A phenylalanine followed by three glycines marks a loop on our target, a response regulatory domain-containing protein from Bacteroidota. Glycine has no side chain, so the backbone there lies open to a partner, in this case an 89-residue minibinder.

Here is the target: MSQINILAVANHPEILETIIRLINQNEQWHGLPAGSLEEAEEVLRLNSIDLVLLGVGVDEETGEHITSLCRSIDPRIVCLRHFGGGSGLLYSEIRHALAGG

And here is the starting binder: SKKELKKLIKELKKEYKGIKSLIDKELRKAIEKFIKNGNPTLEEALAFKKKIPNYYQKNIKKYSKEENYKFFKVFTALNDVIEFLEQQQ

The predicted pose of the binder on its target:
Amino acid sequence: MSQINILAVANHPEILETIIRLINQNEQWHGLPAGSLEEAEEVLRLNSIDLVLLGVGVDEETGEHITSLCRSIDPRIVCLRHFGGGSGLLYSEIRHALAGG
Amino acid sequence: SKKELKKLIKELKKEYKGIKSLIDKELRKAIEKFIKNGNPTLEEALAFKKKIPNYYQKNIKKYSKEENYKFFKVFTALNDVIEFLEQQQ
Repeated sequence: MSQINILAVANHPEILETIIRLINQNEQWHGLPAGSLEEAEEVLRLNSIDLVLLGVGVDEETGEHITSLCRSIDPRIVCLRHFGGGSGLLYSEIRHALAGG
Repeated sequence: SKKELKKLIKELKKEYKGIKSLIDKELRKAIEKFIKNGNPTLEEALAFKKKIPNYYQKNIKKYSKEENYKFFKVFTALNDVIEFLEQQQ
């Protein structure tokens, strides 16, 4: 299985639904949602995550916590801040971030 | 096509109304100027793309969950404008 697992973190269910749908439009990507810091921590511990999207509603403190956790689990996990939907920009930003690794 | 760009900017204007009262006067003026332009270049749109998210990030603790969703819709509409302009390159 060559899927890339992407954790999307945001604090509004409609935001998560939109972002996950956009991620899953790419057959090579699999989106996992988290609506809170606790949920994000659980997803990171139970899954092999390749990239984390820190979305709308995730403040600086929470984002730093998630980034530090990612680094302790696997320093290859890419963390990036992404606000909004729009499939083209989301796709290009994710591709760019993954290629940097 | 300029017709598609105008449609996307109208959508941005629509979503902007939801955050107008949530942002300061300087950002309101900047967004309204961008919308009035109606025919921005990719370079102009990319330079502007940072203004709203930067303001949002600095003020994120002020906003409720529902207000966050209003910002999300504005970010989405702006991303759609930028994506269209990138396709025209």

Every structure and effect we discuss comes from comparing computer predictions of the interface, and none has been measured.

At the start, the binder's third helix lies against that phenylalanine, target F83, and the target loop from V56 to D59. Its fourth helix runs from target N11 and H12, past the helix bearing I15, T18 and I19, to the glycines G84 to G86 and nearby L89.

Our first mutant changes Y to L at position 69, and it is expected to help. In the fourth helix, the tyrosine rests against target H12, E14 and I15, while leucine touches only H12 and E14. The contacts alone don't explain the gain, though leucine may fit here more easily than a bulky ring. We carry L69 forward.

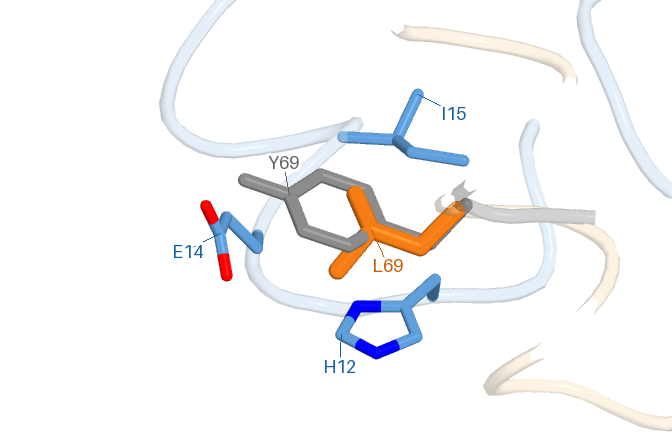
Y to L at position 69 beside target H12, E14 and I15, with the old side chain gray, the new one orange and target residues blue. Dashes in these pictures mark polar contacts in a single prediction; a bond that most other predictions lack is treated as absent in the text.

Next come Y to V at position 56 and I to K at position 60, a pair strongly disfavored by the calculation. Binder Y56 lies against target V56 and F83 and hydrogen-bonds to the G57 backbone, while binder I60 covers target G57 to D59. Neither new residue holds a steady contact, and the binder shifts. The third helix seems to lose its footing, though we can't divide the blame.

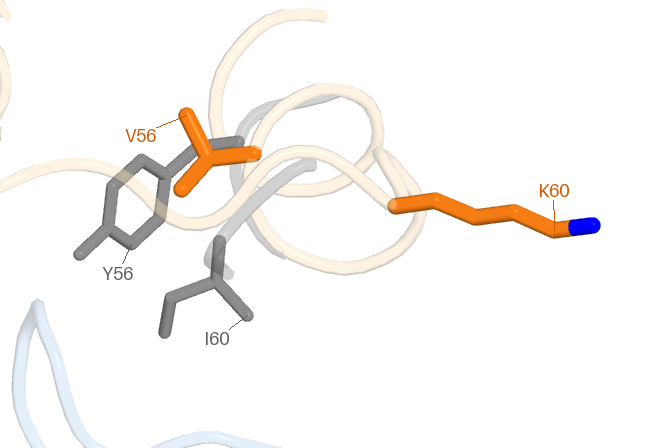
Y to V at position 56 and I to K at position 60, with the old binder overlaid on the new pose and no target residue near enough to draw.

Changing I to V at position 82 makes no clear predicted difference. In the best design so far, this fourth-helix isoleucine has no consistent partner, whereas valine touches target L89. That contact apparently adds little, and I82 stays.

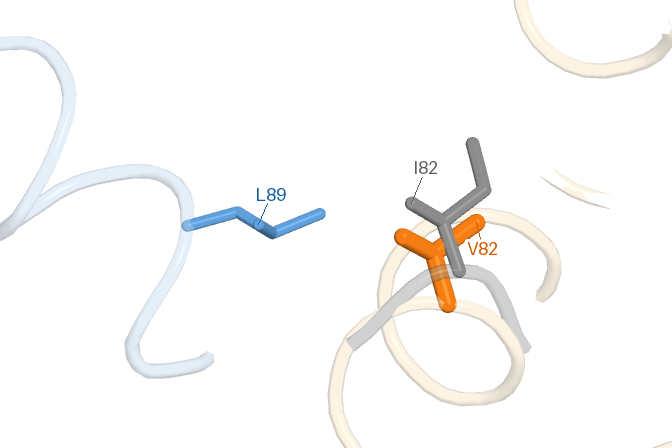
I to V at position 82, beside target L89.

Now take I to W at position 60 with N to L at position 79. This mutant is expected to hurt. Tryptophan keeps target D59 but loses G57 and V58. Leucine touches target G84 and L89, but its side chain cannot make asparagine's hydrogen bond to the F83 backbone. Either loss could matter, and a new contact from binder Q57 to target F83 does not rescue the pair.

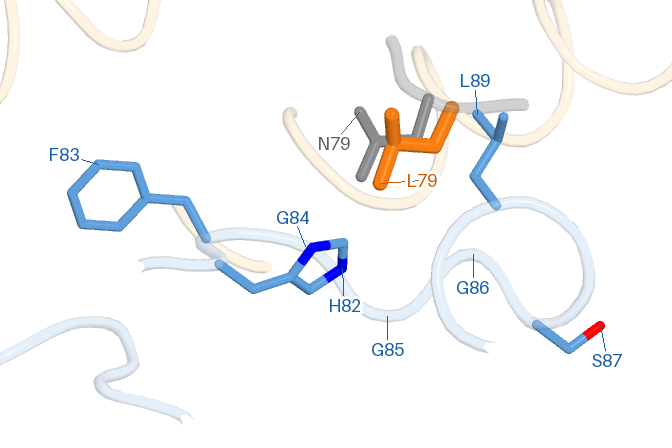
N to L at position 79, among target F83, G84, G85 and L89.

Combining L to N at position 69 with T to W at position 76 is expected to hurt badly. Asparagine adds a hydrogen bond to target E14, and tryptophan reaches target T18 and L22. But the threonine's hydrogen bond to the target G85 backbone disappears, as does the one from binder N79 to target F83. A large ring may disturb the close approach to the glycine loop, although losing L69 could also contribute.

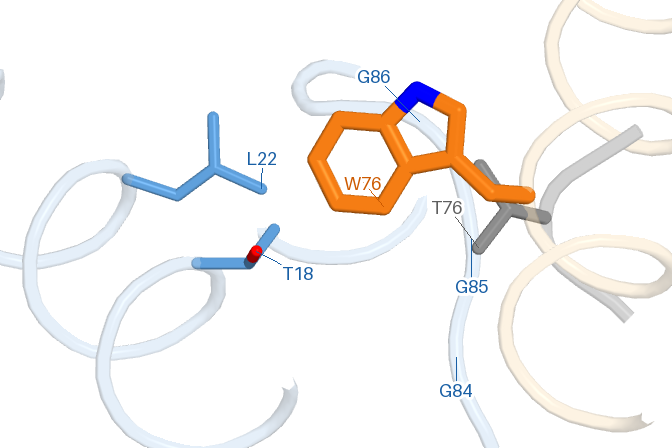
T to W at position 76, with target T18, L22 and G84 to G86.

What about F to V at position 72? The calculation strongly disfavors it. From the fourth helix, the phenylalanine nestles among target I15, T18, I19, V56, G84 and G85. With valine, the binder can no longer be placed with confidence. The likely reason is that a short, branched side chain cannot span this largely nonpolar hollow.

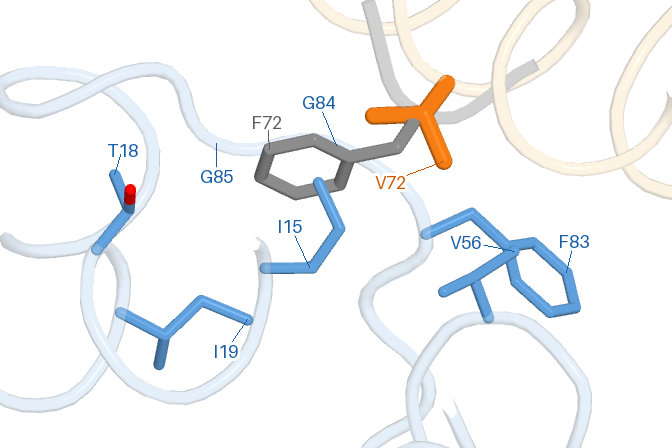
F to V at position 72, with target I15, T18, I19, V56 and F83 to G85.

The next mutant pairs F to M at position 75 with N to D at position 79, and the calculation favors it. Methionine keeps target F83 and lets go of V56. Aspartate stays against target L89 and hydrogen-bonds to the backbone of G86 instead of F83, plausibly because exposed backbone NH groups suit a carboxylate. Elsewhere, binder K73 gains a salt bridge with target E14, and binder L69 reaches target I15. We can't credit either replacement alone, and both join the best design so far.

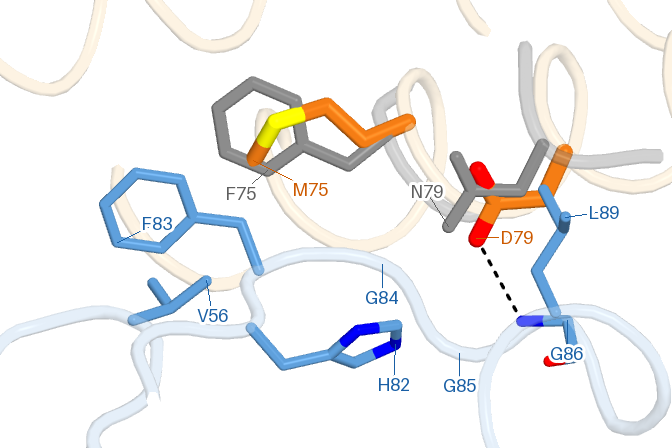
F to M at position 75 and N to D at position 79, with target V56, F83, G86 and L89.

Then we have L to A at position 69 and F to M at position 72, together expected to hurt a great deal. Alanine touches only target H12, giving up E14 and I15. Methionine retains target I15, V56 and G84 but misses T18, I19 and G85. Neighboring polar links to target H12 and E14 also vanish. Together, the smaller side chains probably leave this face underfilled.

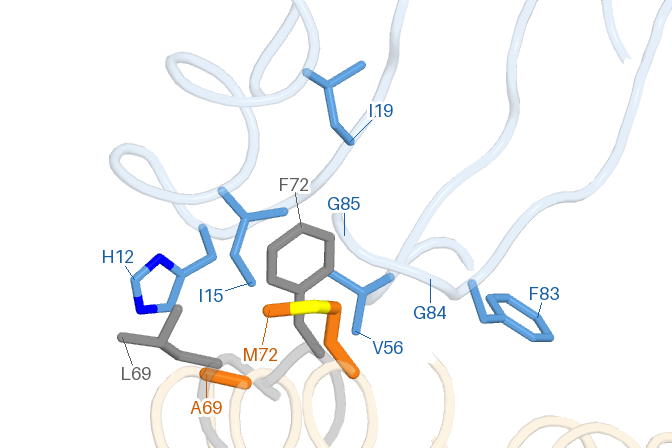
L to A at position 69 and F to M at position 72, with target H12, I15, I19, V56 and G84.

Changing L to Y at position 69 restores the starting residue, and it is disfavored. Both side chains meet target H12, E14 and I15, but with tyrosine the salt bridge from binder K73 to target E14 is lost. Leucine now comes out ahead in two backgrounds, which suggests that its shape suits this spot better.

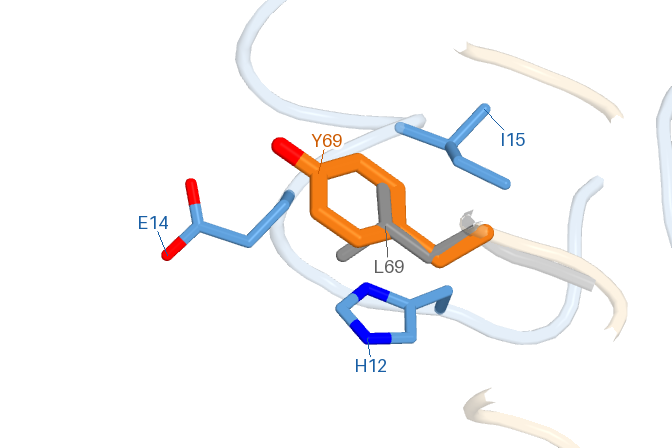
L to Y at position 69, beside target H12, E14 and I15.

Back in the third helix, Y to I at position 56 is expected to hurt. Isoleucine only grazes target V56, losing tyrosine's contact with F83 and its hydrogen bond to the G57 backbone. Some fourth-helix contacts go too, including binder F72 against target V56. Being hydrophobic seems insufficient here, where tyrosine offers both reach and a hydroxyl.

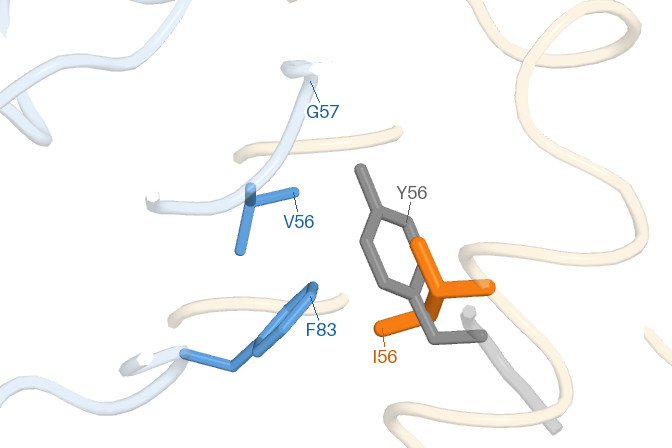
Y to I at position 56, with target V56, G57 and F83.

With K to T at position 65, the prediction is essentially unchanged. The lysine, early in the fourth helix, leans on target N11 and H12, and threonine keeps only H12. That N11 contact looks dispensable, but with no clear gain, K65 remains.

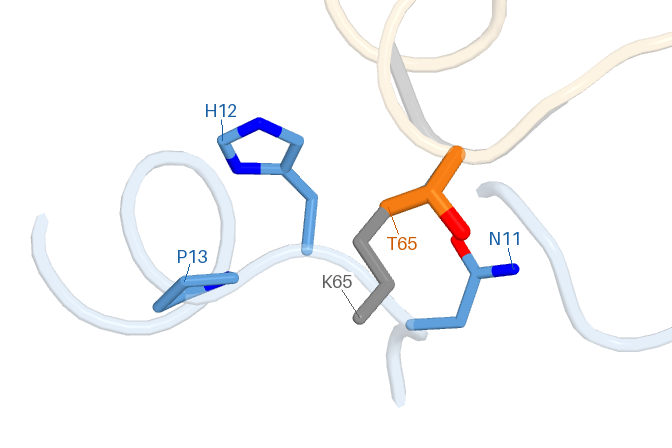
K to T at position 65, near target N11, H12 and P13.

Putting Y to T at position 56 together with K to R at position 65 is disfavored by the calculation. Arginine preserves lysine's contacts with target N11 and H12, while threonine merely brushes target F83 and loses V56 and G57. Farther away, binder K49 gains a salt bridge to target E93, and binder E83 loses a hydrogen bond to target G88. The missing tyrosine is the likelier cause, although this pair doesn't isolate it.

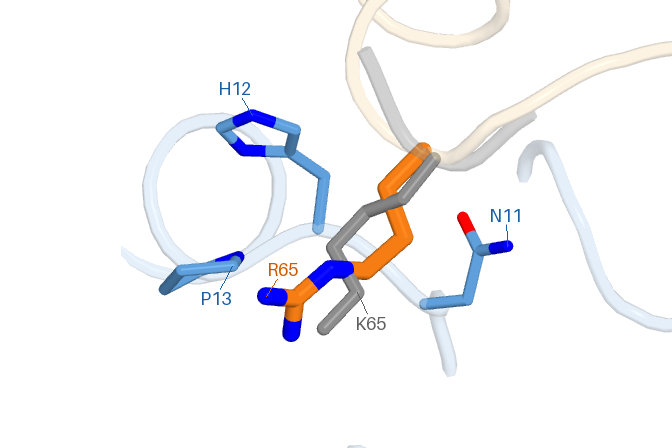
K to R at position 65, near target N11, H12 and P13.

Now consider Q to M at position 57 with N to S at position 68, which is expected to help. The third-helix glutamine touches only target F83, whereas methionine extends across D59, R81 and F83. Serine gives up asparagine's hydrogen bond to target N11 and just skims the surface. Around target F83, binder P53 regains contact as binder Y56 loses it. Methionine's broader packing may explain the gain, but the smaller serine could matter too. We keep both.

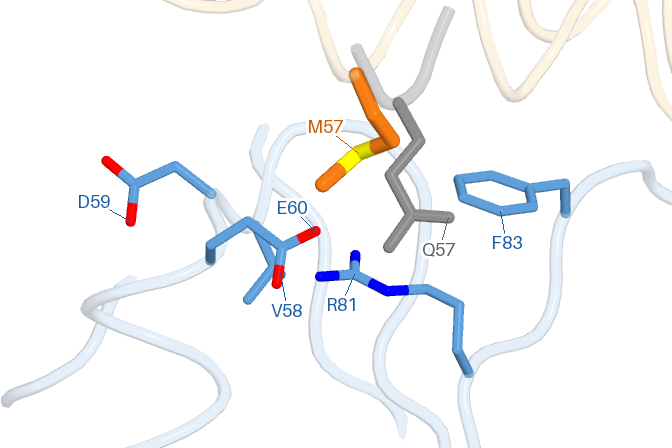
Q to M at position 57, with target D59, R81 and F83.

On that background, Y to I at position 56 plus K to R at position 73 is strongly disfavored. Arginine maintains the salt bridge to target E14. Isoleucine touches target F83 but gives up V56 and the G57 hydrogen bond, and binder L69 slips off target I15. Losing tyrosine plausibly contributes, though the contacts don't explain why the penalty is so large.

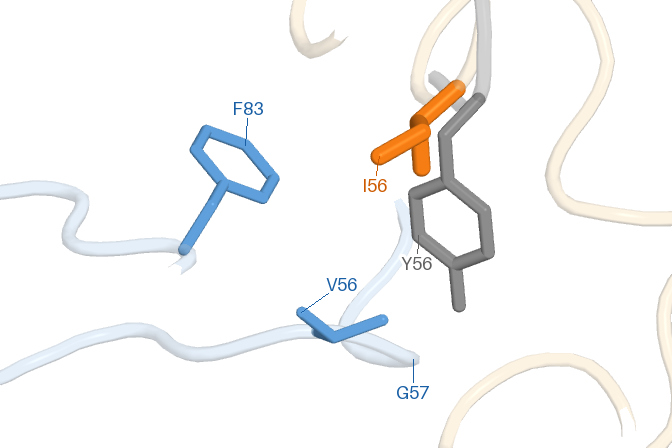
Y to I at position 56, beside target V56, G57 and F83.

Another mutant makes I to V at position 60 and E to G at position 83, and it is expected to hurt. Valine holds target D59 but no longer reaches G57. The glutamate, late in the fourth helix, hydrogen-bonds to the backbone of target S87, G88 and L89, and glycine makes no lasting contact. Those target residues begin a helix, where free NH groups welcome a negative charge, so removing that cap may account for part of the cost.

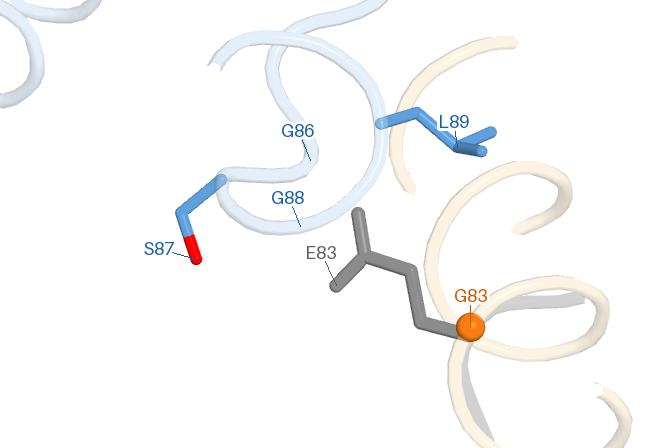
E to G at position 83, with target G86, S87, G88 and L89.

Pairing Y to I at position 56 with E to S at position 67 is disfavored by the calculation. Neither residue at position 67 steadily engages the target. Isoleucine scarcely meets target F83, and the tyrosine's links to target V56 and G57 are gone, along with the salt bridge from binder K73 to target E14. This resembles the single replacement at position 56, so we suspect the same cause.

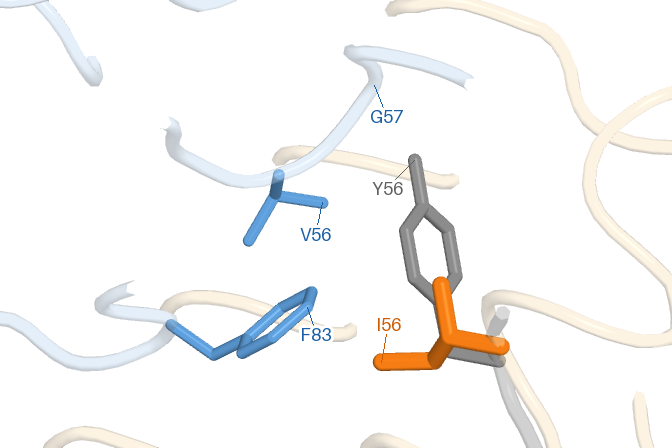
Y to I at position 56, shown with target V56, G57 and F83.

The best design overall therefore carries M57, S68, L69, M75 and D79. The calculation strongly favors it over the start, and its interface is predicted with confidence.

Here is its sequence: SKKELKKLIKELKKEYKGIKSLIDKELRKAIEKFIKNGNPTLEEALAFKKKIPNYYMKNIKKYSKEESLKFFKVMTALDDVIEFLEQQQ

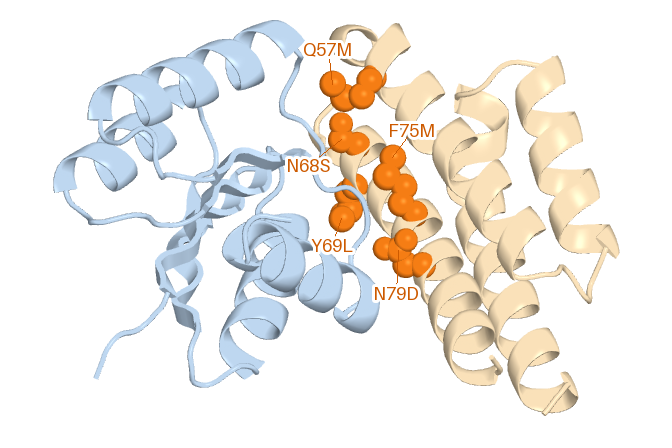
The whole final complex, with the target pale blue, the binder pale orange and side chains that differ from the start as orange spheres.

So what does this target want from a binder? The predictions favor two aromatic anchors: F72, filling the hollow between target I15, I19, V56 and the glycines, and Y56, reaching the backbone of target G57. Beside target H12 and E14, they prefer leucine to tyrosine at position 69.

Along the target's open backbone from G85 to L89, they favor hydrogen-bonding side chains, namely binder T76 and the acidic D79 and E83. They also favor flexible, nonpolar M57 and M75 around target F83, I60 against the target's G57 loop, and a small S68, although the evidence for all these positions comes from paired replacements. Binder positions 65 and 82 tolerate the changes tried.

What the predictions discourage is shrinking either aromatic anchor and, less certainly, trading hydrogen bonds to the glycine loop for hydrophobic bulk, even when that bulk reaches more of the target.